The target is a phage protein of the Gp13 family: MLTVRRATAEDAVDMAPRLRQADLRELQAVGRKDPLESLLVGVNSPDPCYVAVDAQDKPQIIWGTCPSDEPYLGYVWMMATDAIKDHWVQILRETRPYLARIREHYRVLANAVHAENKVHIRWLKWAGFTFLSEFEHNGHRFYEFAKLIPLEGR

The starting binder is a nanobody, numbered sequentially along its chain: QVQLVESGGGMVQPGGSLRLSCAASGFTSKYYLDSWVRRAPGKGPEWVSVINSDGSKKYYADSVKGRFTISRDNAKNTLYLQMNSLKPEDTALYYCARDDGGGYVIFYKEHWGQGTQVTVSS

In silico complex, binder last:
Amino acid sequence: MLTVRRATAEDAVDMAPRLRQADLRELQAVGRKDPLESLLVGVNSPDPCYVAVDAQDKPQIIWGTCPSDEPYLGYVWMMATDAIKDHWVQILRETRPYLARIREHYRVLANAVHAENKVHIRWLKWAGFTFLSEFEHNGHRFYEFAKLIPLEGR
Amino acid sequence: QVQLVESGGGMVQPGGSLRLSCAASGFTSKYYLDSWVRRAPGKGPEWVSVINSDGSKKYYADSVKGRFTISRDNAKNTLYLQMNSLKPEDTALYYCARDDGGGYVIFYKEHWGQGTQVTVSS
């Protein structure tokens, strides 16, 4: 059982050397040279960032959004260790209310995913994202995805 | 057209202080992450400190906590690193870097300055 809390930069430092191979491949495919930098971009976003930790407070899954230059558009992201395989039902459950609450500010959540990052693709499908197109970058295939967010009452 | 220019490096004795500056120009993004990264002789890069675009979130490597302070002046488009209580192991080439691609996105928009040398020796 994992416990969810707000993420810190220390969590990014702990997780960077332990990222699962599909996440590392995706970062390398987009030209990111250091996994720690990518995690720090997400954790230092103005938007809330969350981490799921084990009983030893060891970070295993981290997720959030980052604002774009368009106020209606936010970039959703997630990175994990291999522990996500054993906890993915819990993570789906925990990220759903986060997406519902943070959506007051965004009309669109979007990003792209490496075509071989099966765990992330499953998470995106469960969360209701629509896959829009595919493209190649650095010899790797990616899918663009988005979710339109209806305004909550009021 | 975008540019990052570091300055303020030099030689200093152990226990001394230096202030590094990084002037940014040509950038249009509202959200970005700025970093000070150092590369000591024979070692890979170390993310020393990080600050987000409005200054509300900061990070320091354990090796520099309590001695270094990152700050920014957005009116001057300038990033700073105040380095106090310098040690010989702080000797390195210090770079500023900006990531204005935002988050877990497909677009790699990492920009680097040329670096400024800091040498701490007696």
């Amino acid at each position: 059982m994992l416990t969810v809390r707000r993420a810190t930069a220390e969590d990014a430092v702990d997780m960077a050397p332990r990222l699962r191979q599909a996440d590392l491949r995706e970062l390398q495919a987009v030209g990111r040279k250091d996994p720690l930098e990518s995690l720090l971009v997400g954790v230092n976003s103005p938007d809330p960032c969350y981490v799921a930790v084990d009983a030893q407070d060891k970070p295993q899954i981290i997720w959030g959004t980052c604002p774009s230059d368009e106020p209606y558009l936010g970039y959703v992201w997630m990175m994990a260790t291999d522990a996500i395989k054993d906890h993915w039902v819990q993570i789906l459950r925990e990220t759903r209310p986060y997406l519902a609450r943070i959506r007051e500010h965004y009309r669109v959540l979007a990003n792209a995913v490496h075509a071989e990052n099966k765990v992330h693709i499953r998470w995106l499908k469960w969360a209701g994202f629509t896959f829009l197109s595919e493209f190649e970058h650095n010899g790797h295939r990616f899918y663009e995805f988005a979710k339109l967010i209806p305004l909550e009452g009021r | 057209q975008v540019q990052l220019v570091e300055s303020g490096g030099g030689m200093v004795q152990p226990g001394g202080s230096l202030r590094l500056s990084c002037a940014a120009s040509g950038f249009t993004s509202k959200y970005y992450l700025d970093s000070w990264v150092r590369r000591a002789p024979g070692k890979g890069p170390e993310w020393v400190s990080v600050i987000n675009s409005d200054g509300s979130k900061k990070y320091y490597a354990d090796s520099v906590k309590g001695r270094f302070t990152i700050s920014r002046d957005n009116a001057k488009n300038t990033l700073y690193l105040q380095m106090n209580s310098l040690k010989p192991e702080d000797t390195a080439l210090y770079y500023c870097a900006r990531d204005d691609g935002g988050g877990y996105v497909i677009f790699y928009k990492e920009h680097w300055g040329q670096g400024t040398q800091v040498t701490v020796s007696s």

Every structure and binding effect described here is inferred by computation, and none has been measured.

Q: What happens when E110K reverses a charge in the nanobody's CDR3 loop?

A: Predicted binding is reduced. Neither this design nor the starting one can be placed reliably on the target, so no contact explains the preference for glutamate. The starting design remains the running best.

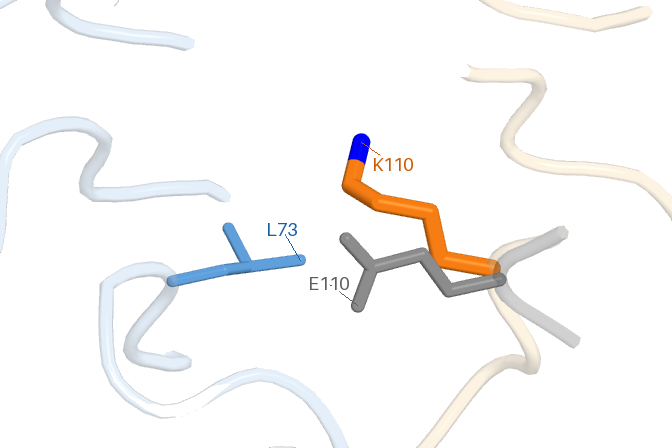
E110K is shown near target L73, with the old binder laid onto the new pose, the old side chain gray, the new one orange and the target's residues blue. Each close-up shows one of several predicted models, with close polar atoms joined by dashes; only those that persist from model to model count as bonds in the text.

Q: How does Y104F fare, which removes a tyrosine hydroxyl from CDR3?

A: It is disfavored by the calculation and is set aside. The ring survives, so the hydroxyl may be useful, but without a dependable model of either complex we cannot assign it a partner.

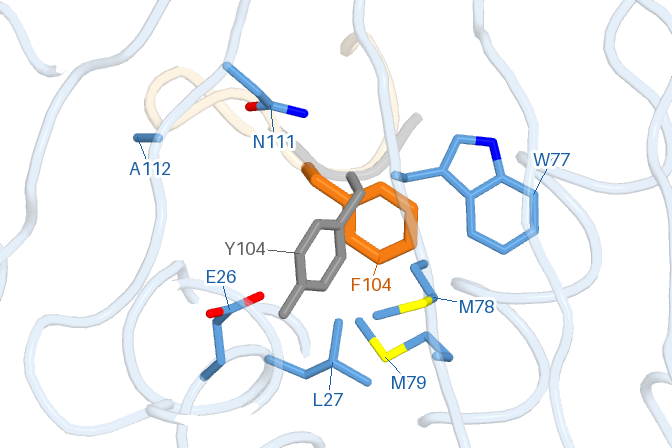
Y104F is shown with target residues including E26, W77, M79 and N111.

Q: What about K57N, which puts a shorter, neutral side chain in CDR2?

A: Predicted binding is essentially unchanged, and the running best keeps its lysine. The binding geometry is uncertain with either residue, so this says little about what the position needs in a well-formed interface.

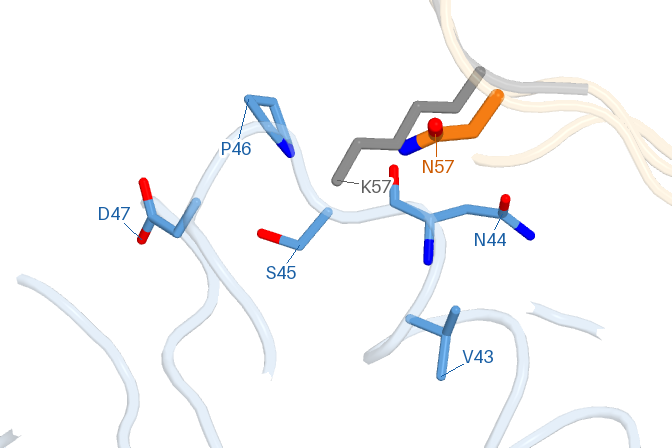
K57N is shown beside the target stretch from V43 to D47.

Q: Suppose a CDR3 glycine acquires a small polar side chain, through G102S?

A: The replacement is predicted to weaken binding, so G102 stays. Glycine allows backbone shapes that serine adopts less readily, which might matter in this loop, though neither design has a trustworthy pose in which to check.

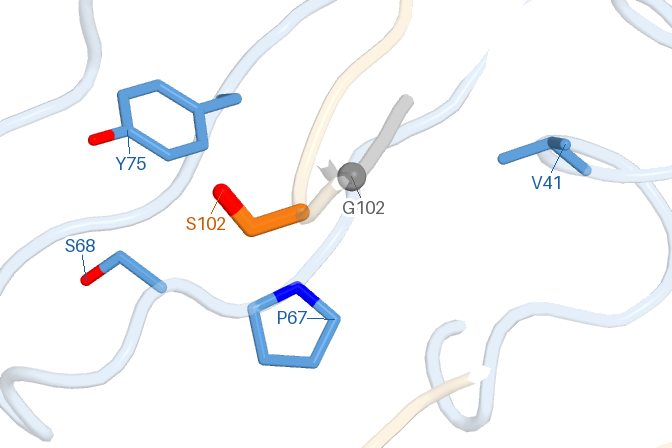
G102S is shown with target V41, P67, S68 and Y75.

Q: What follows from pairing V50N in CDR2 with E110Y in CDR3?

A: The pair is expected to reduce affinity and is dropped. One replacement makes a nonpolar site polar, and the other trades a charge for an aromatic ring. With the complex still unresolved, we can neither trace contacts nor divide the blame.

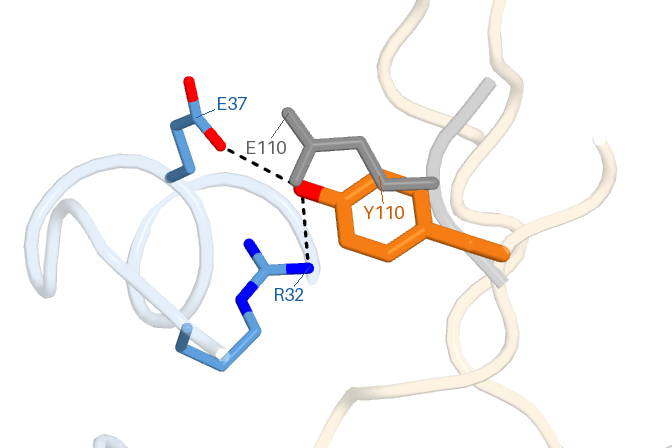
E110Y is shown with target R32 and E37.

Q: And if CDR3 gains a ring through G101F while losing a side chain through V105G?

A: Predicted binding is greatly improved, and this design becomes the running best. The nanobody now settles into a well-defined position. Its F101 rests against target V41 and C66, while its G105 only grazes target Y75 and N111.

Phenylalanine plausibly covers a nonpolar patch that glycine could not, and removing the valine may relieve crowding or let the loop bend. Because the replacements arrive together, neither can claim the credit alone.

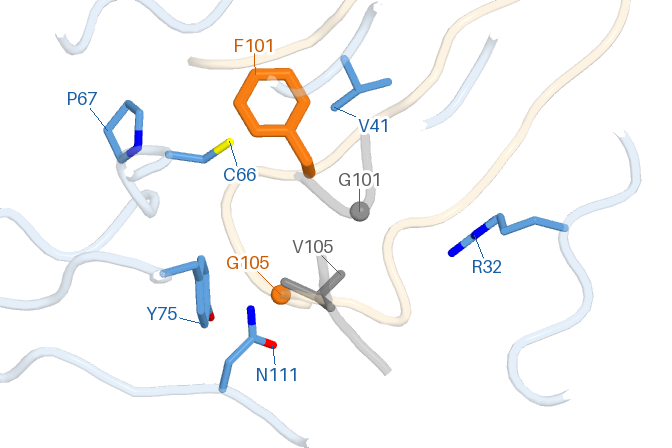
G101F and V105G are shown with target R32, V41, C66, P67, Y75 and N111.

Q: On this new background, what does Y59R in CDR2 do?

A: It is strongly disfavored by the calculation, and the tyrosine stays. Y59 lies against target A9, V13 and L40, a nonpolar patch on helices, whereas the arginine design has no reliable placement. A flexible, charged side chain is probably a poor cover for that surface.

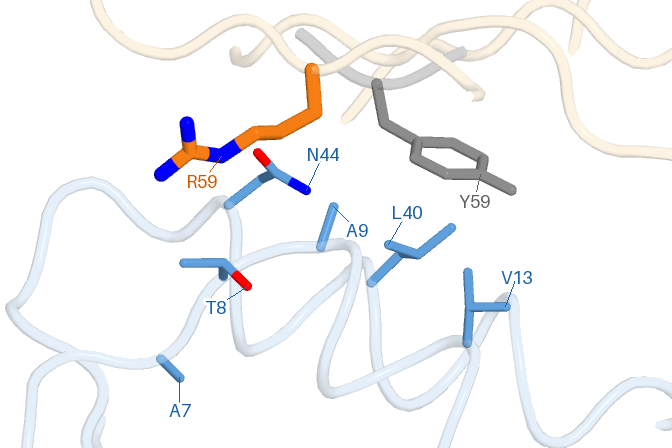
Y59R is shown with target residues including A9, V13, L40 and N44.

Q: How does the nanobody respond to Y108D, a short acid in place of a CDR3 tyrosine?

A: Affinity is expected to fall sharply, so the running best stands. Y108 contacts target R32 and V41, hydrogen-bonds to target S38, and also makes a backbone hydrogen bond with R32. With aspartate, the pose becomes uncertain. An acid might seem a natural partner for R32, but it likely lacks the reach and surface of the ring.

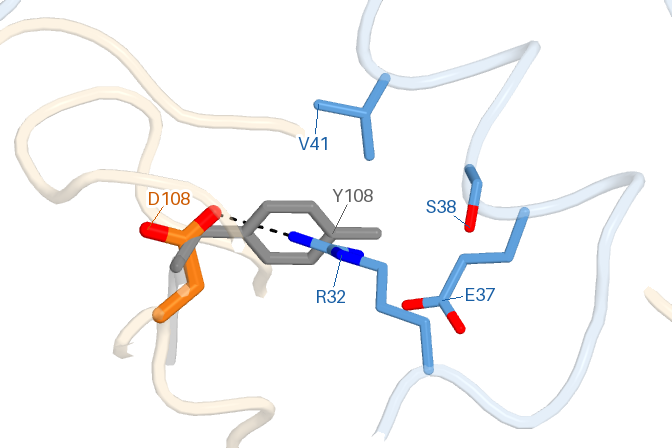
Y108D is shown with target R32, E37, S38 and V41.

Q: What if two hydroxyls go at once, with Y31F in CDR1 and Y104F in CDR3?

A: This design is predicted to weaken binding greatly, and both tyrosines are retained. In the running best, Y31 lies along the target's P46, P67 and S68, and Y104 just brushes the target's Y75. The double replacement leaves no dependable pose.

Neither tyrosine shows a hydrogen bond here, so the contacts do not explain the size of the loss. Y104F is disfavored alone in the starting design, but the effect of Y31F is not isolated.

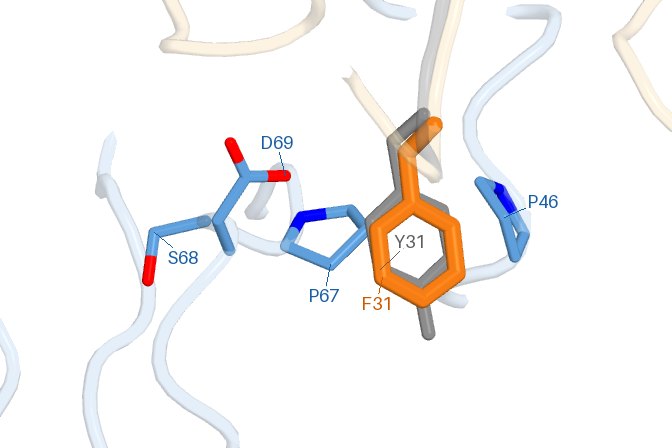
Y31F is shown with target P46, P67, S68 and D69.

Q: What does the calculation make of Y108H, a smaller, more polar ring in CDR3?

A: Predicted binding is reduced, and Y108 stays. Histidine keeps the backbone bond to target R32 and the contacts with R32 and V41. It adds a hydrogen bond to R32 but loses the one to target S38.

Elsewhere, binder S29 and N52 lose their hydrogen bonds to target D69 and N44, respectively, and binder Y59 parts from target L40. The smaller ring may shift how the whole nanobody sits.

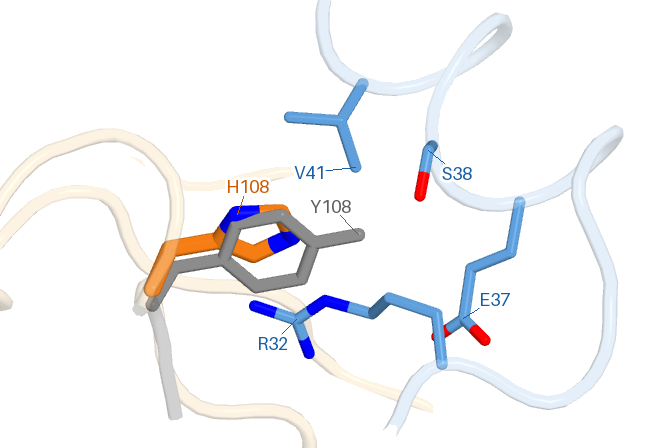
Y108H is shown with target R32, E37, S38 and V41.

Q: And a long, positive side chain at the same site, Y108R?

A: It is expected to reduce affinity and is not kept. Arginine preserves the tyrosine's contacts, including the bond to target S38, but brings a positive charge close to target R32. Binder Y104 gains contacts with target Y75, N111 and E144, while binder S29 and G102 lose their hydrogen bonds to target D69. Repulsion and those losses plausibly outweigh the gains.

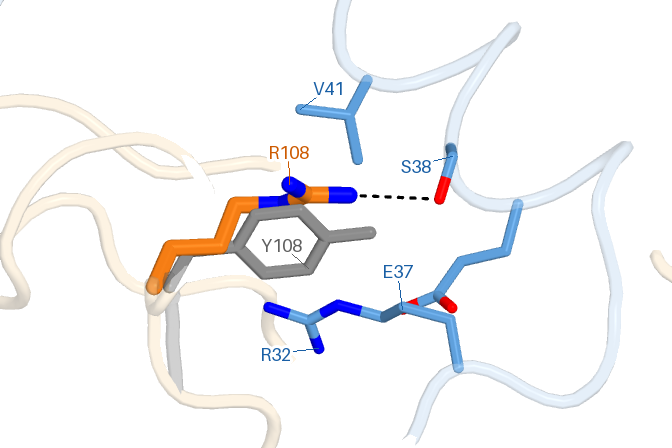
Y108R is shown with target R32, E37, S38 and V41.

Q: What comes of shortening two side chains, with Y59N in CDR2 and D99G in CDR3?

A: The calculation strongly disfavors the pair, leaving the running best in place. Beforehand, Y59 covers target A9, V13 and L40, and D99 touches target V41 and the like-charged E37. Afterward, the complex cannot be modelled with confidence. Uncovering the nonpolar patch would fit the Y59R result, but another glycine could also loosen CDR3.

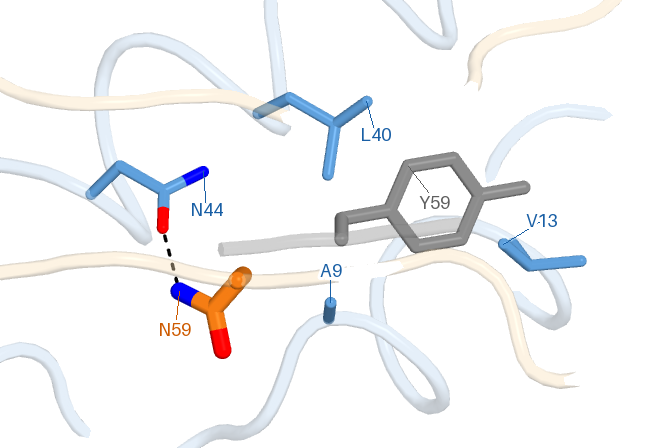
Y59N is shown with target A9, V13, L40 and N44.

Q: In CDR1, what is the effect of trimming a nonpolar side chain with L33V?

A: It is predicted to strengthen binding and joins the running best. Leucine touches target L40, V41 and N44, and valine keeps only V41 and N44. Meanwhile, binder V50 reaches target N44, and binder F101 reaches target P67.

Binder S29 loses its bond to target D69, and binder F107 its contact with target A112. The smaller residue may let its neighbors seat more closely, enough to repay those losses.

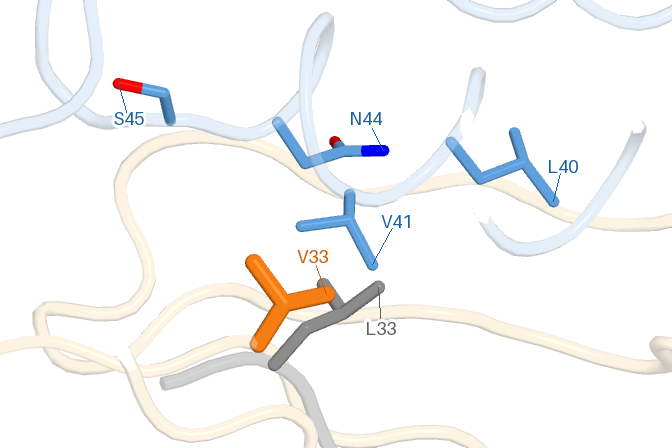
L33V is shown with target L40, V41, N44 and S45.

Q: V50T keeps nearly the same shape in CDR2 while exchanging a methyl for a hydroxyl. What is the result?

A: Predicted binding is greatly reduced, so V50 remains. Valine sits against target N44, but the threonine design has no well-determined pose. One possibility is that the hydroxyl is buried without a suitable partner. The earlier design containing V50N is consistent with this, although it also carries another replacement.

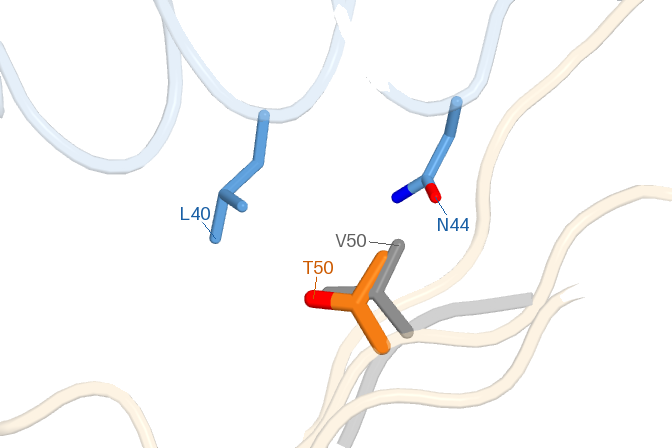
V50T is shown with target L40 and N44.

Q: What happens when D99F exchanges a CDR3 acid for an aromatic ring?

A: The replacement is expected to enhance affinity and is carried into the running best. Phenylalanine touches target E37 and V41, just as aspartate does, but without holding a negative charge beside E37. Binder Y108 also gains a hydrogen bond to E37. Relief of repulsion and better coverage of V41 are both reasonable explanations.

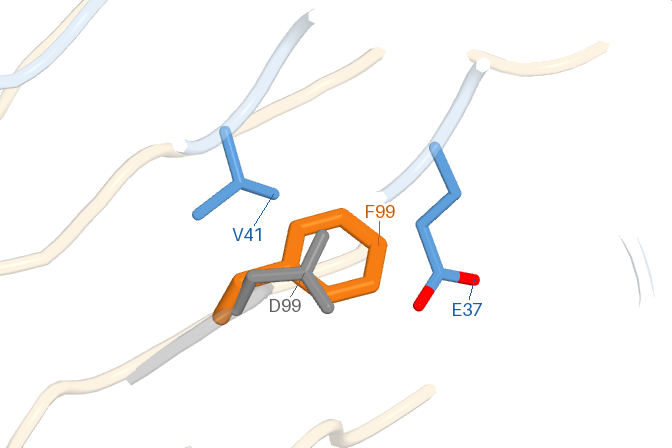
D99F is shown with target E37 and V41.

Q: With V33 and F99 now in the nanobody, how does Y108R fare?

A: It is predicted to weaken binding severely, and the tyrosine is kept. Arginine retains the backbone bond to target R32 and the contact with target V41, but again sets like charges together. It also gives up the packing against R32 and the hydrogen bonds to target E37 and S38, while binder K30 loses its backbone bond to target D69. The tyrosine makes more bonds in this background, so there may be more to lose.

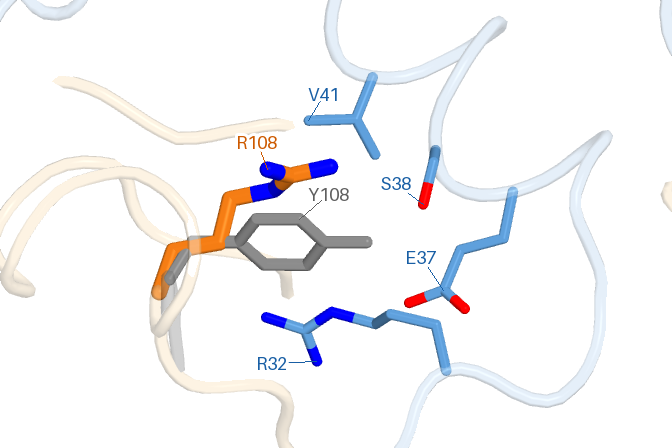
Y108R is shown among target R32, E37, S38 and V41.

Q: What about Y59L, a nonpolar side chain without a ring in CDR2?

A: The calculation heavily disfavors it, and Y59 stays. Leucine touches target A9 and N44 but no longer reaches target V13 or L40. Hydrogen bonds from binder W47, N52 and Y108 to target D34, N44 and E37, respectively, disappear, and binder D62 comes close to the like-charged target E10. Taken with the arginine and asparagine designs, this suggests that the patch needs tyrosine's length and flat face as well as its nonpolar character.

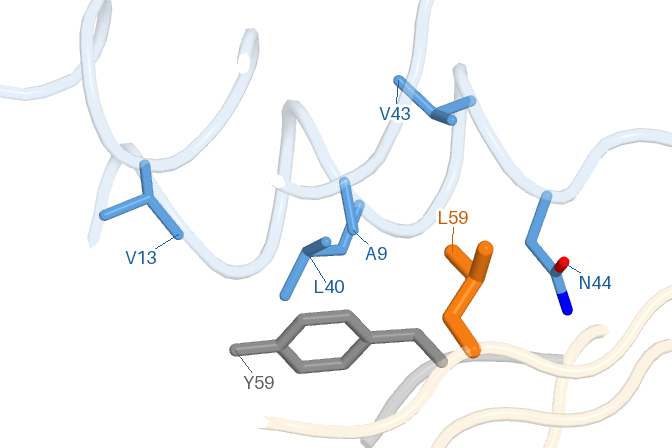
Y59L is shown with target A9, V13, L40, V43 and N44.

The best design overall carries L33V, D99F, G101F and V105G, and its predicted binding is greatly improved over the start: QVQLVESGGGMVQPGGSLRLSCAASGFTSKYYVDSWVRRAPGKGPEWVSVINSDGSKKYYADSVKGRFTISRDNAKNTLYLQMNSLKPEDTALYYCARFDFGGYGIFYKEHWGQGTQVTVSS

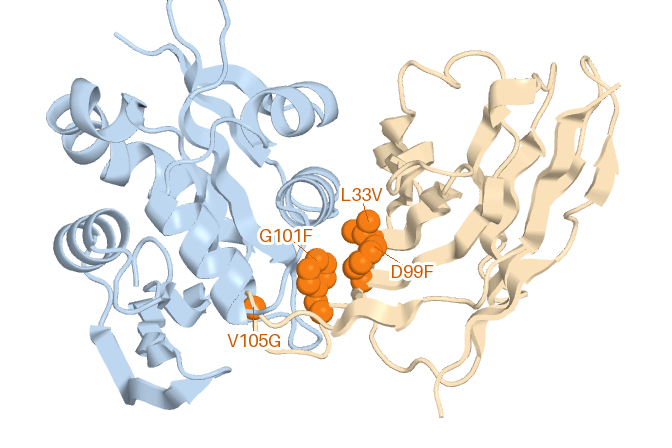
The final complex is shown with the target pale blue, the binder pale orange and the side chains that differ from the start as orange spheres.

So what does this target want from a binder? The predictions favor nonpolar and aromatic coverage of the target helix bearing E37, L40, V41 and N44. Binder F99, F101 and Y108 gather around target V41, and binder Y59 spans target A9, V13 and L40. Tyrosine is preferred over every alternative tried at binder positions 59 and 108, and at 108 it also hydrogen-bonds to target E37 and S38. Compact valines suit binder positions 33 and 50, beside target N44. Binder G105 is favored together with F101, and tyrosine is preferred to phenylalanine at 104.

Around this core, the final model places binder I106 and F107 against target V30, with F107 also meeting target F135, H137 and F142. Binder N52 and K57 hydrogen-bond to the target's backbone, and binder K65 and E110 form salt bridges with target E10 and R32, respectively. Most of these outer positions are untested by replacement.

The predictions argue against putting an acid at binder position 99 beside target E37, a positive charge at 108 beside target R32, a polar group at 50, or a smaller side chain in place of the tyrosine at 59 or 108.